Client: The nanobody covers a patch of Cerasicoccus thioredoxin made up of the last helix, the tail after it, and a neighbouring strand and loop.

The target sequence is: MSALTIVTKDTYATEVEQASQLVVIDFFSPWCMPCKAMEPVLDEIAAERADQVKIVKVDASAEPDLAAKFGIRGAPTFVALRNGEKVDMLIGAKPKQAMLDWIDSADL

The starting nanobody is: QVQLVESGGGLVRPGGSLRLSCAASGSISSFNSMGWYRQAPGKQRELVARIDDDGRTKYADSVKGRFTISRDNAKNAVYLQMNSLKPEDTAVYYCNAIIVGEDVYAYWGQGTQVTVSS

Consultant: On that patch, the target's acidic Asp101, Asp104 and Asp107 lie alongside nonpolar Leu90, Ala98, Trp102 and Leu108. Numbering is sequential along each chain, with no antibody scheme. Structures and effects on binding are all computed, not measured, and a model's score for the interface compares each variant with the working design, the best so far.

Client: What about S30I+S33T+A106R? In CDR1, Ser30 has no steady contact and Ser33 rests against target Ser105; in CDR3, Ala106 meets target Asp101.

Consultant: That variant is far inferior by the score. It has no reliably predicted pose, so no single mutation can be blamed.

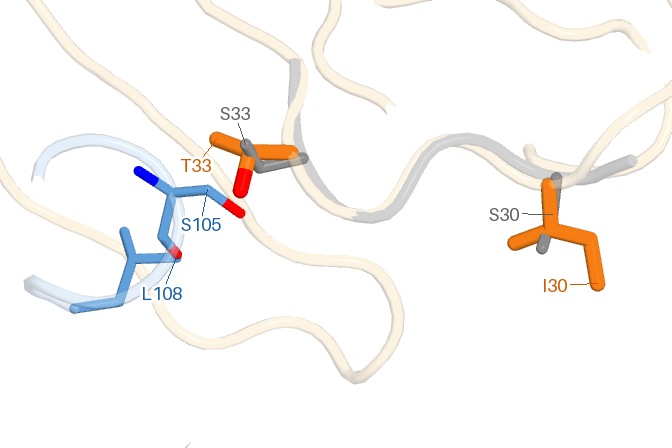
S33T and S30I overlaid on the earlier pose near target Ser105 and Leu108, with old side chains gray, new ones orange and target residues blue. Here and below, any dashes link polar atoms that lie close in one sampled model; the discussion ignores those that don't recur across predictions.

Client: And S33T alone, beside target Ser105?

Consultant: By the score it is far inferior, with no dependable pose. Threonine adds only a methyl group, and the contacts don't explain why that matters so much here.

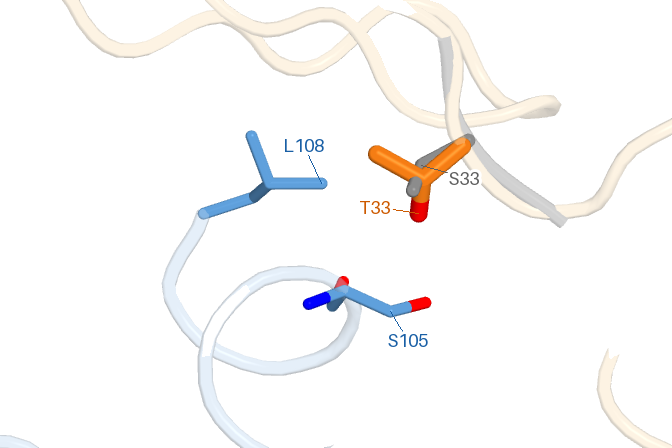
S33T overlaid on the earlier pose near target Ser105 and Leu108.

Client: What of S33T+A106R, at the contacts with target Ser105 and Asp101?

Consultant: The pair is far inferior, and its placement uncertain. Since S33T does as much alone, this says little about the arginine.

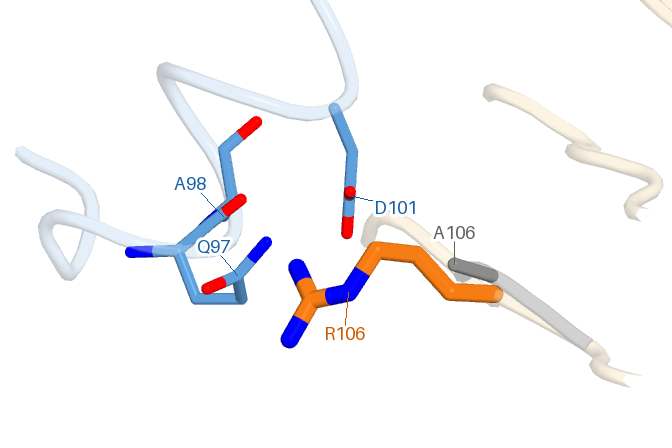
A106R overlaid on the earlier pose near target Gln97, Ala98 and Asp101.

Client: How about G101D, where the CDR3 glycine grazes target Leu90?

Consultant: The score rates it far inferior, and no clear pose emerges. The loop may need glycine's flexibility, or an added acid may suit this acidic surface poorly.

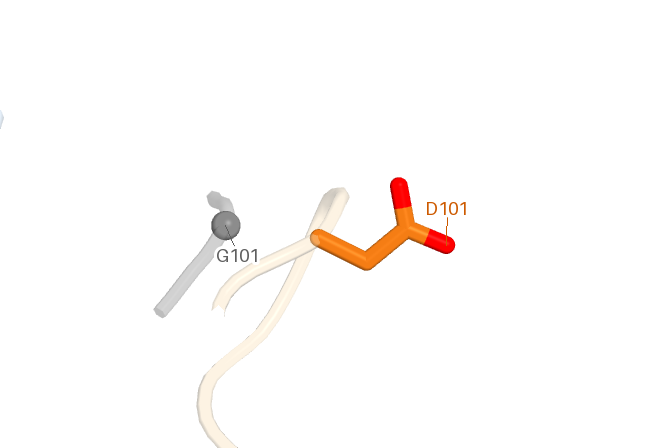
G101D overlaid on the earlier pose, with no target residue close enough to draw.

Client: Val100 in CDR3 lies against target Trp102. What does V100F do?

Consultant: It comes out far inferior, without a trustworthy pose. The ring is probably too bulky for the space beside the tryptophan.

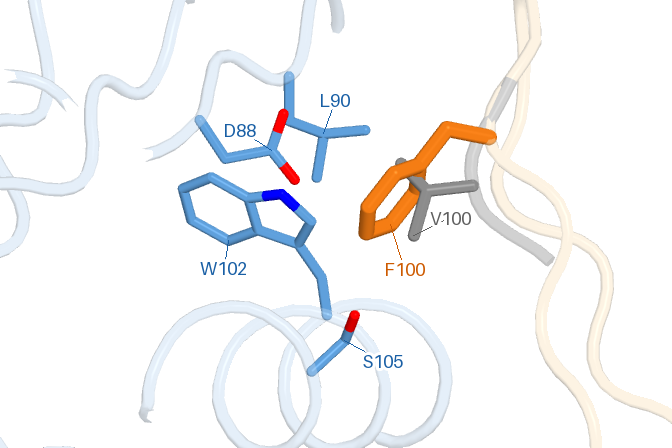
V100F with target Asp88, Leu90, Trp102 and Ser105.

Client: And R50L+K58H+A106H? In CDR2, Arg50 touches target Asp104 and Lys58 forms a salt bridge with target Asp107; Ala106 meets target Asp101.

Consultant: This one is far inferior, with the pose unresolved. Histidine is mostly neutral, so two positive charges facing target acids disappear, a plausible cause that isn't isolated.

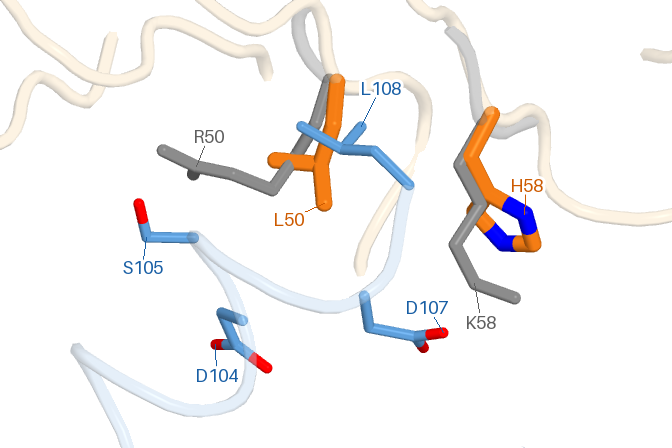
K58H and R50L overlaid on the earlier pose near target Asp104, Ser105, Asp107 and Leu108.

Client: What about R50E+V100I+G101A, at the contacts with target Asp104, Trp102 and Leu90, respectively?

Consultant: The result is far inferior, and the model cannot place it confidently. Glutamate could repel target Asp104, though either CDR3 mutation may contribute.

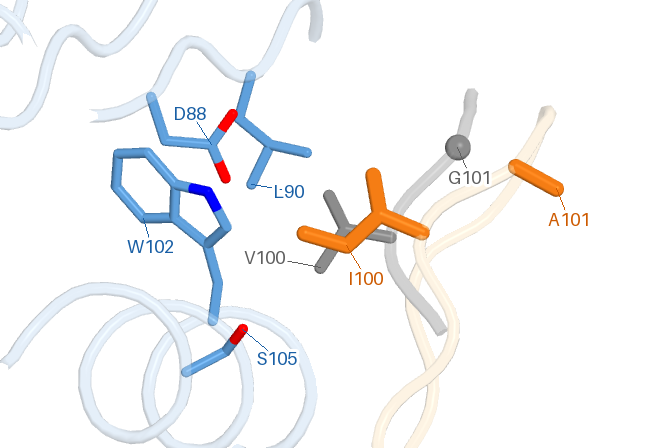
V100I and G101A overlaid on the earlier pose near target Asp88, Leu90, Trp102 and Ser105.

Client: And S30I+D52N+A106R? Ser30 has no steady partner, Asp52 in CDR2 leans on target Leu108, and Ala106 on target Asp101.

Consultant: It is far superior by the score and becomes the working design. Arg106 forms salt bridges with target Asp101 and Asp104. Asn52 keeps the Leu108 contact and hydrogen-bonds to the backbone of target Ser105, while Ile30 has no steady contact. Binder Arg50 now reaches target Leu108, though binder Asp103 loses its salt bridge to target Lys94. Adding a positive charge and removing a negative one likely suits this acidic patch, but the credit can't be divided.

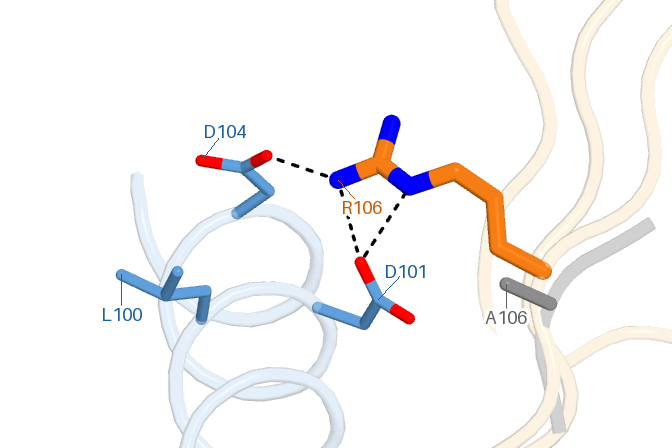
A106R with target Leu100, Asp101 and Asp104.

Client: In that design, Arg56 of CDR2 rests on target Leu108. What does R56E do?

Consultant: The score is far inferior, and no convincing pose remains. A new negative charge may be unwelcome near the target's acidic tail.

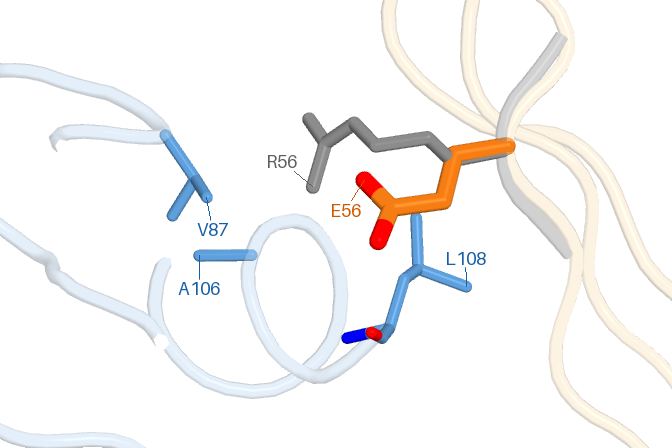
R56E overlaid on the earlier pose near target Val87, Ala106 and Leu108.

Client: What about S33T in this background, where Ser33 still touches target Ser105?

Consultant: Here it is superior, and is carried forward. Thr33 keeps that contact and hydrogen-bonds to the backbone of target Ser105. Binder Arg50 gains salt bridges with target Asp104 and Asp107, plus a bond to the latter's backbone, while Arg56 eases off target Leu108. The same mutation was costly in the starting design, so its value apparently depends on the surrounding residues.

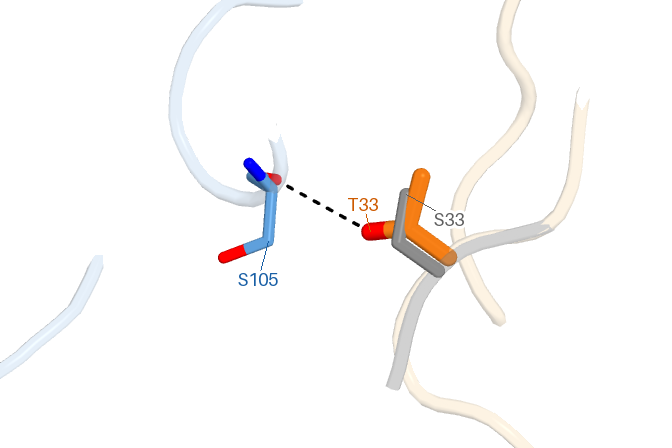
S33T with target Ser105.

Client: And T33S+R106K? Thr33 bonds to target Ser105, and Arg106 bridges target Asp101 and Asp104.

Consultant: Together they are far inferior. Ser33 loses the hydrogen bond, Lys106 reaches only Asp101, and binder Arg50 lets go of target Asp104. Arginine's broad charged tip probably spans two acids better than lysine's, although the reversal at 33 may share the blame.

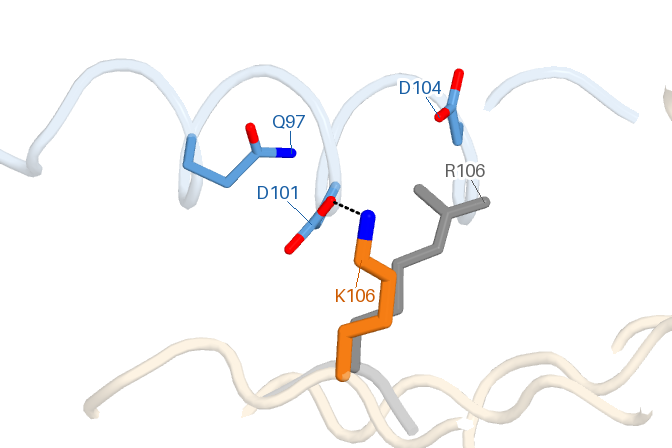
R106K with target Gln97, Asp101 and Asp104.

Client: How does T57F+V100I fare? Thr57 in CDR2 just brushes target Leu108, and Val100 sits on target Trp102.

Consultant: It is inferior by the score. Phe57 still only brushes Leu108, and Ile100 stays on Trp102. Binder Arg56 regains target Leu108, but Thr33 loses its hydrogen bond. The extra bulk may shift the fit, through either mutation.

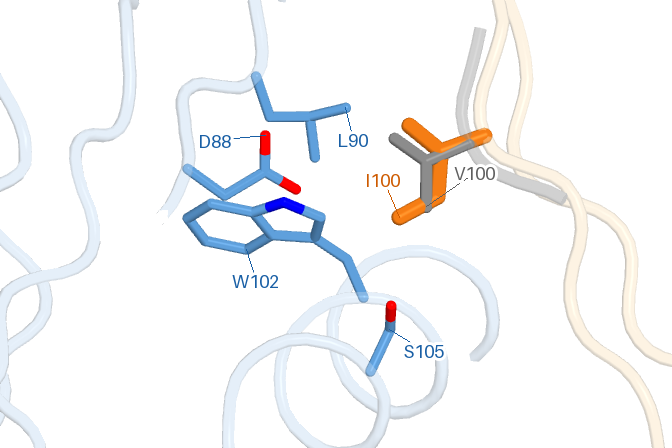
V100I with target Asp88, Leu90, Trp102 and Ser105.

Client: Val104 in CDR3 nestles against target Ala98, Asp101 and Trp102. What about V104T?

Consultant: That ranks as far inferior. Thr104 keeps only the Asp101 contact, and binder Lys58 comes off target Leu108. Threonine is about valine's size, so the likely problem is a hydroxyl in a largely nonpolar spot.

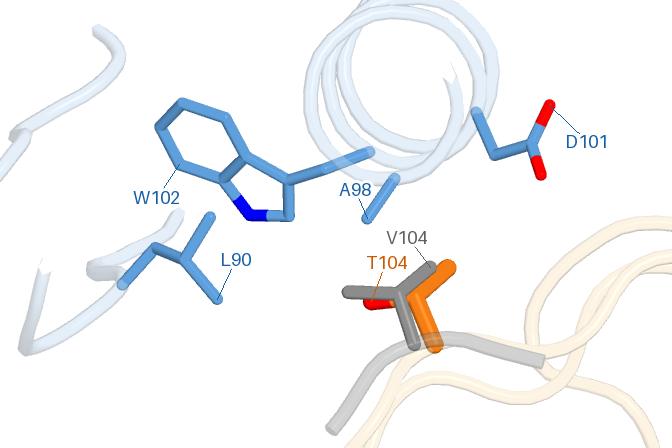
V104T with target Leu90, Ala98, Asp101 and Trp102.

Client: And D53S+R56N in CDR2? Asp53 has no steady contact, and Arg56 now only skims target Leu108.

Consultant: The score finds it superior, so both mutations join the working design. Ser53 has no steady partner and Asn56 still skims Leu108, so contacts don't explain the gain. Position 56 evidently need not be positive here, which suggests R56E suffered from the acid it introduced.

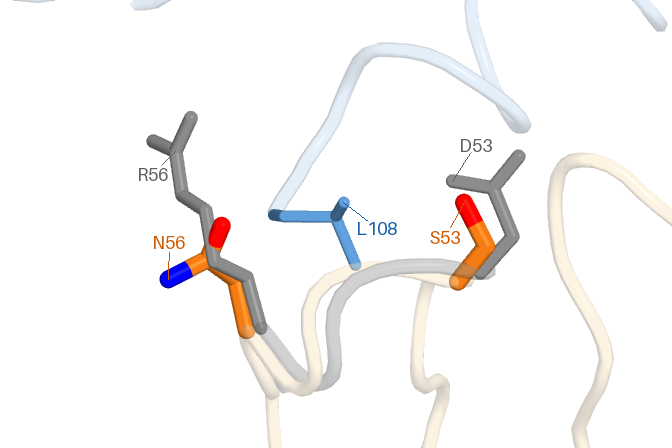
R56N and D53S with target Leu108.

Client: What of K58N+G101V+D103E? Lys58 bridges target Asp107, touches Leu108 and lies near the like-charged Arg82. Gly101 grazes target Leu90, and Asp103 in CDR3 is again paired with target Lys94.

Consultant: It is far inferior, with no reliable pose. Losing the lysine's salt bridge or stiffening the loop could each be responsible, and the longer acid can't be cleared.

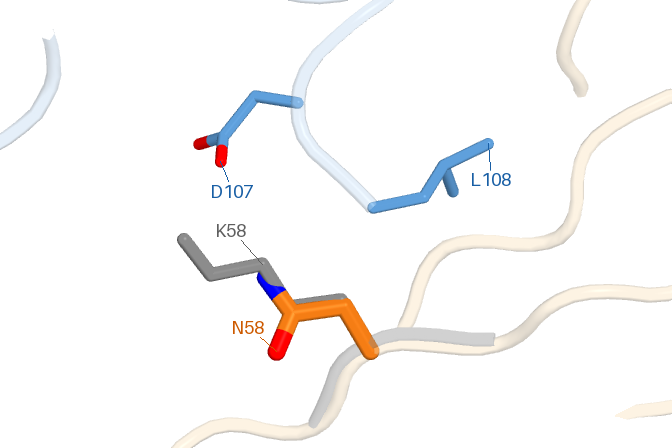
K58N overlaid on the earlier pose near target Asp107 and Leu108.

Client: And T33I+I98L+G101T? Thr33 bonds to target Ser105, Ile98 in CDR3 presses on that same serine, and Gly101 is near target Leu90.

Consultant: By the score this is far inferior, and its pose is uncertain. Isoleucine lacks the hydroxyl for threonine's hydrogen bond, but the other two mutations could matter as much.

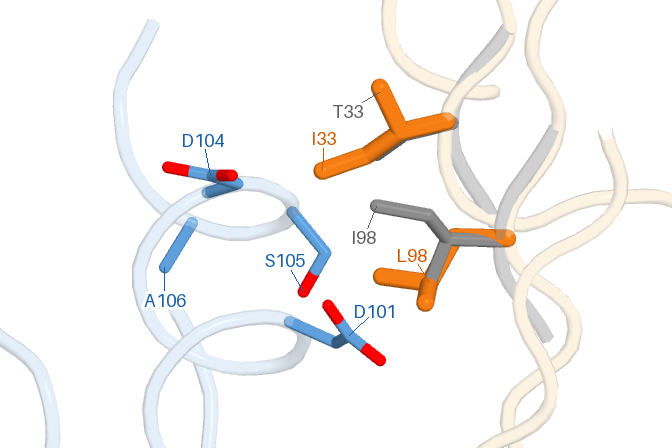
T33I and I98L overlaid on the earlier pose near target Asp101, Asp104, Ser105 and Ala106.

Client: What does V100A do to the contact with target Trp102?

Consultant: The variant is inferior. Ala100 makes only glancing contact with target Asp88, Trp102 and Ser105. Alanine seems to underfill a space that phenylalanine may overfill.

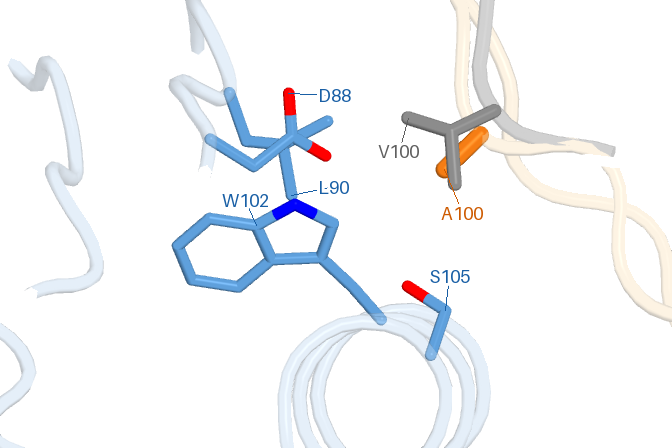
V100A with target Asp88, Leu90, Trp102 and Ser105.

Client: How about K58M+V104L? Lys58 pairs with target Asp107, and Val104 fits among target Leu90, Ala98, Asp101 and Trp102.

Consultant: Its score is far inferior, with no settled pose. Methionine cannot form the salt bridge, and leucine may crowd valine's niche; the two effects can't be separated.

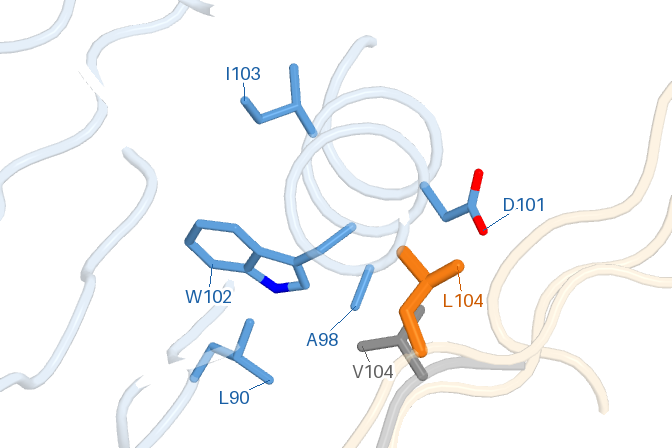
V104L overlaid on the earlier pose near target Leu90, Ala98, Asp101, Trp102 and Ile103.

Client: And T33S+R50L+D103Q? Thr33 bonds to target Ser105, Arg50 holds target Asp104 and Asp107 by both side chain and backbone, and Asp103 pairs with target Lys94.

Consultant: That is far inferior, and the model finds no firm placement. The variant removes the charges behind three salt bridges and undoes a favorable mutation, so the loss may well be shared.

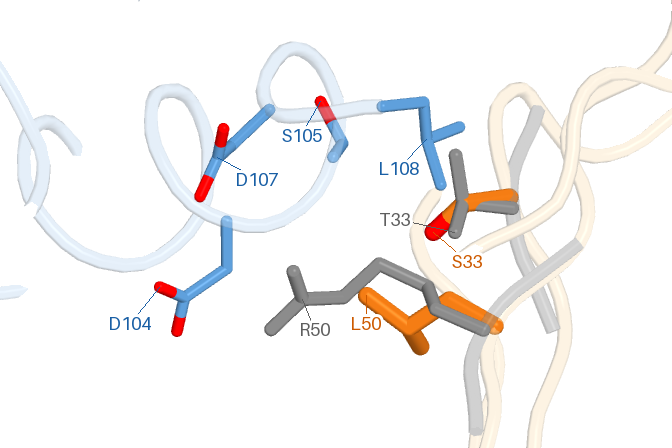
R50L and T33S with target Asp104, Ser105, Asp107 and Leu108.

Client: Which design is best overall?

Consultant: The one carrying S30I+S33T+D52N+D53S+R56N+A106R. It is far superior to the start by the score, and its interface is confidently predicted, though real binding is unknown.

Its sequence is: QVQLVESGGGLVRPGGSLRLSCAASGSISIFNTMGWYRQAPGKQRELVARINSDGNTKYADSVKGRFTISRDNAKNAVYLQMNSLKPEDTAVYYCNAIIVGEDVYRYWGQGTQVTVSS

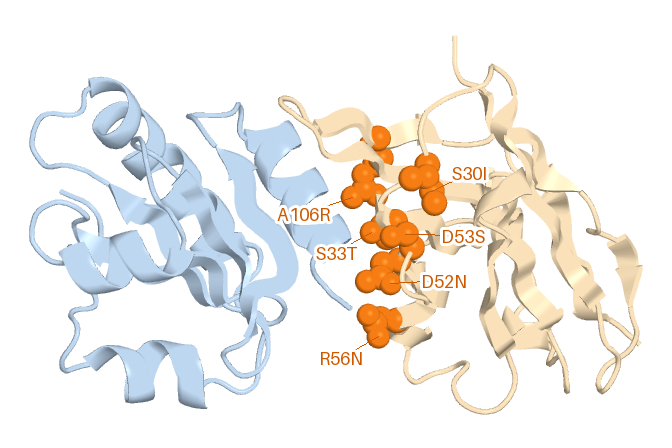
The final complex, with the target pale blue, the binder pale orange and side chains that differ from the start as orange spheres.

Client: So what does this target want from a binder?

Consultant: The predictions favor positive side chains facing its acids: binder Arg106 across target Asp101 and Asp104, Arg50 across target Asp104 and Asp107, and Lys58 on target Asp107. These positions changed only alongside others, so their individual shares are inferred.

They also favor compact nonpolar residues, with binder Val100 on target Trp102 and Val104 among target Leu90, Ala98 and Trp102. Binder Ile98 and Thr33 cover target Ser105, the threonine helping only once S30I+D52N+A106R is present. Neutral binder Asn52 rests on target Leu108. At the edge, binder Asp103 and the backbone of Glu102 hold target Lys94.

The predictions argue against new acids at binder positions 56 and 101, a polar residue at 104, and a much larger or smaller one at 100. Gly101 is best kept, since every variant replacing it scores far inferior, though only aspartate appears there alone.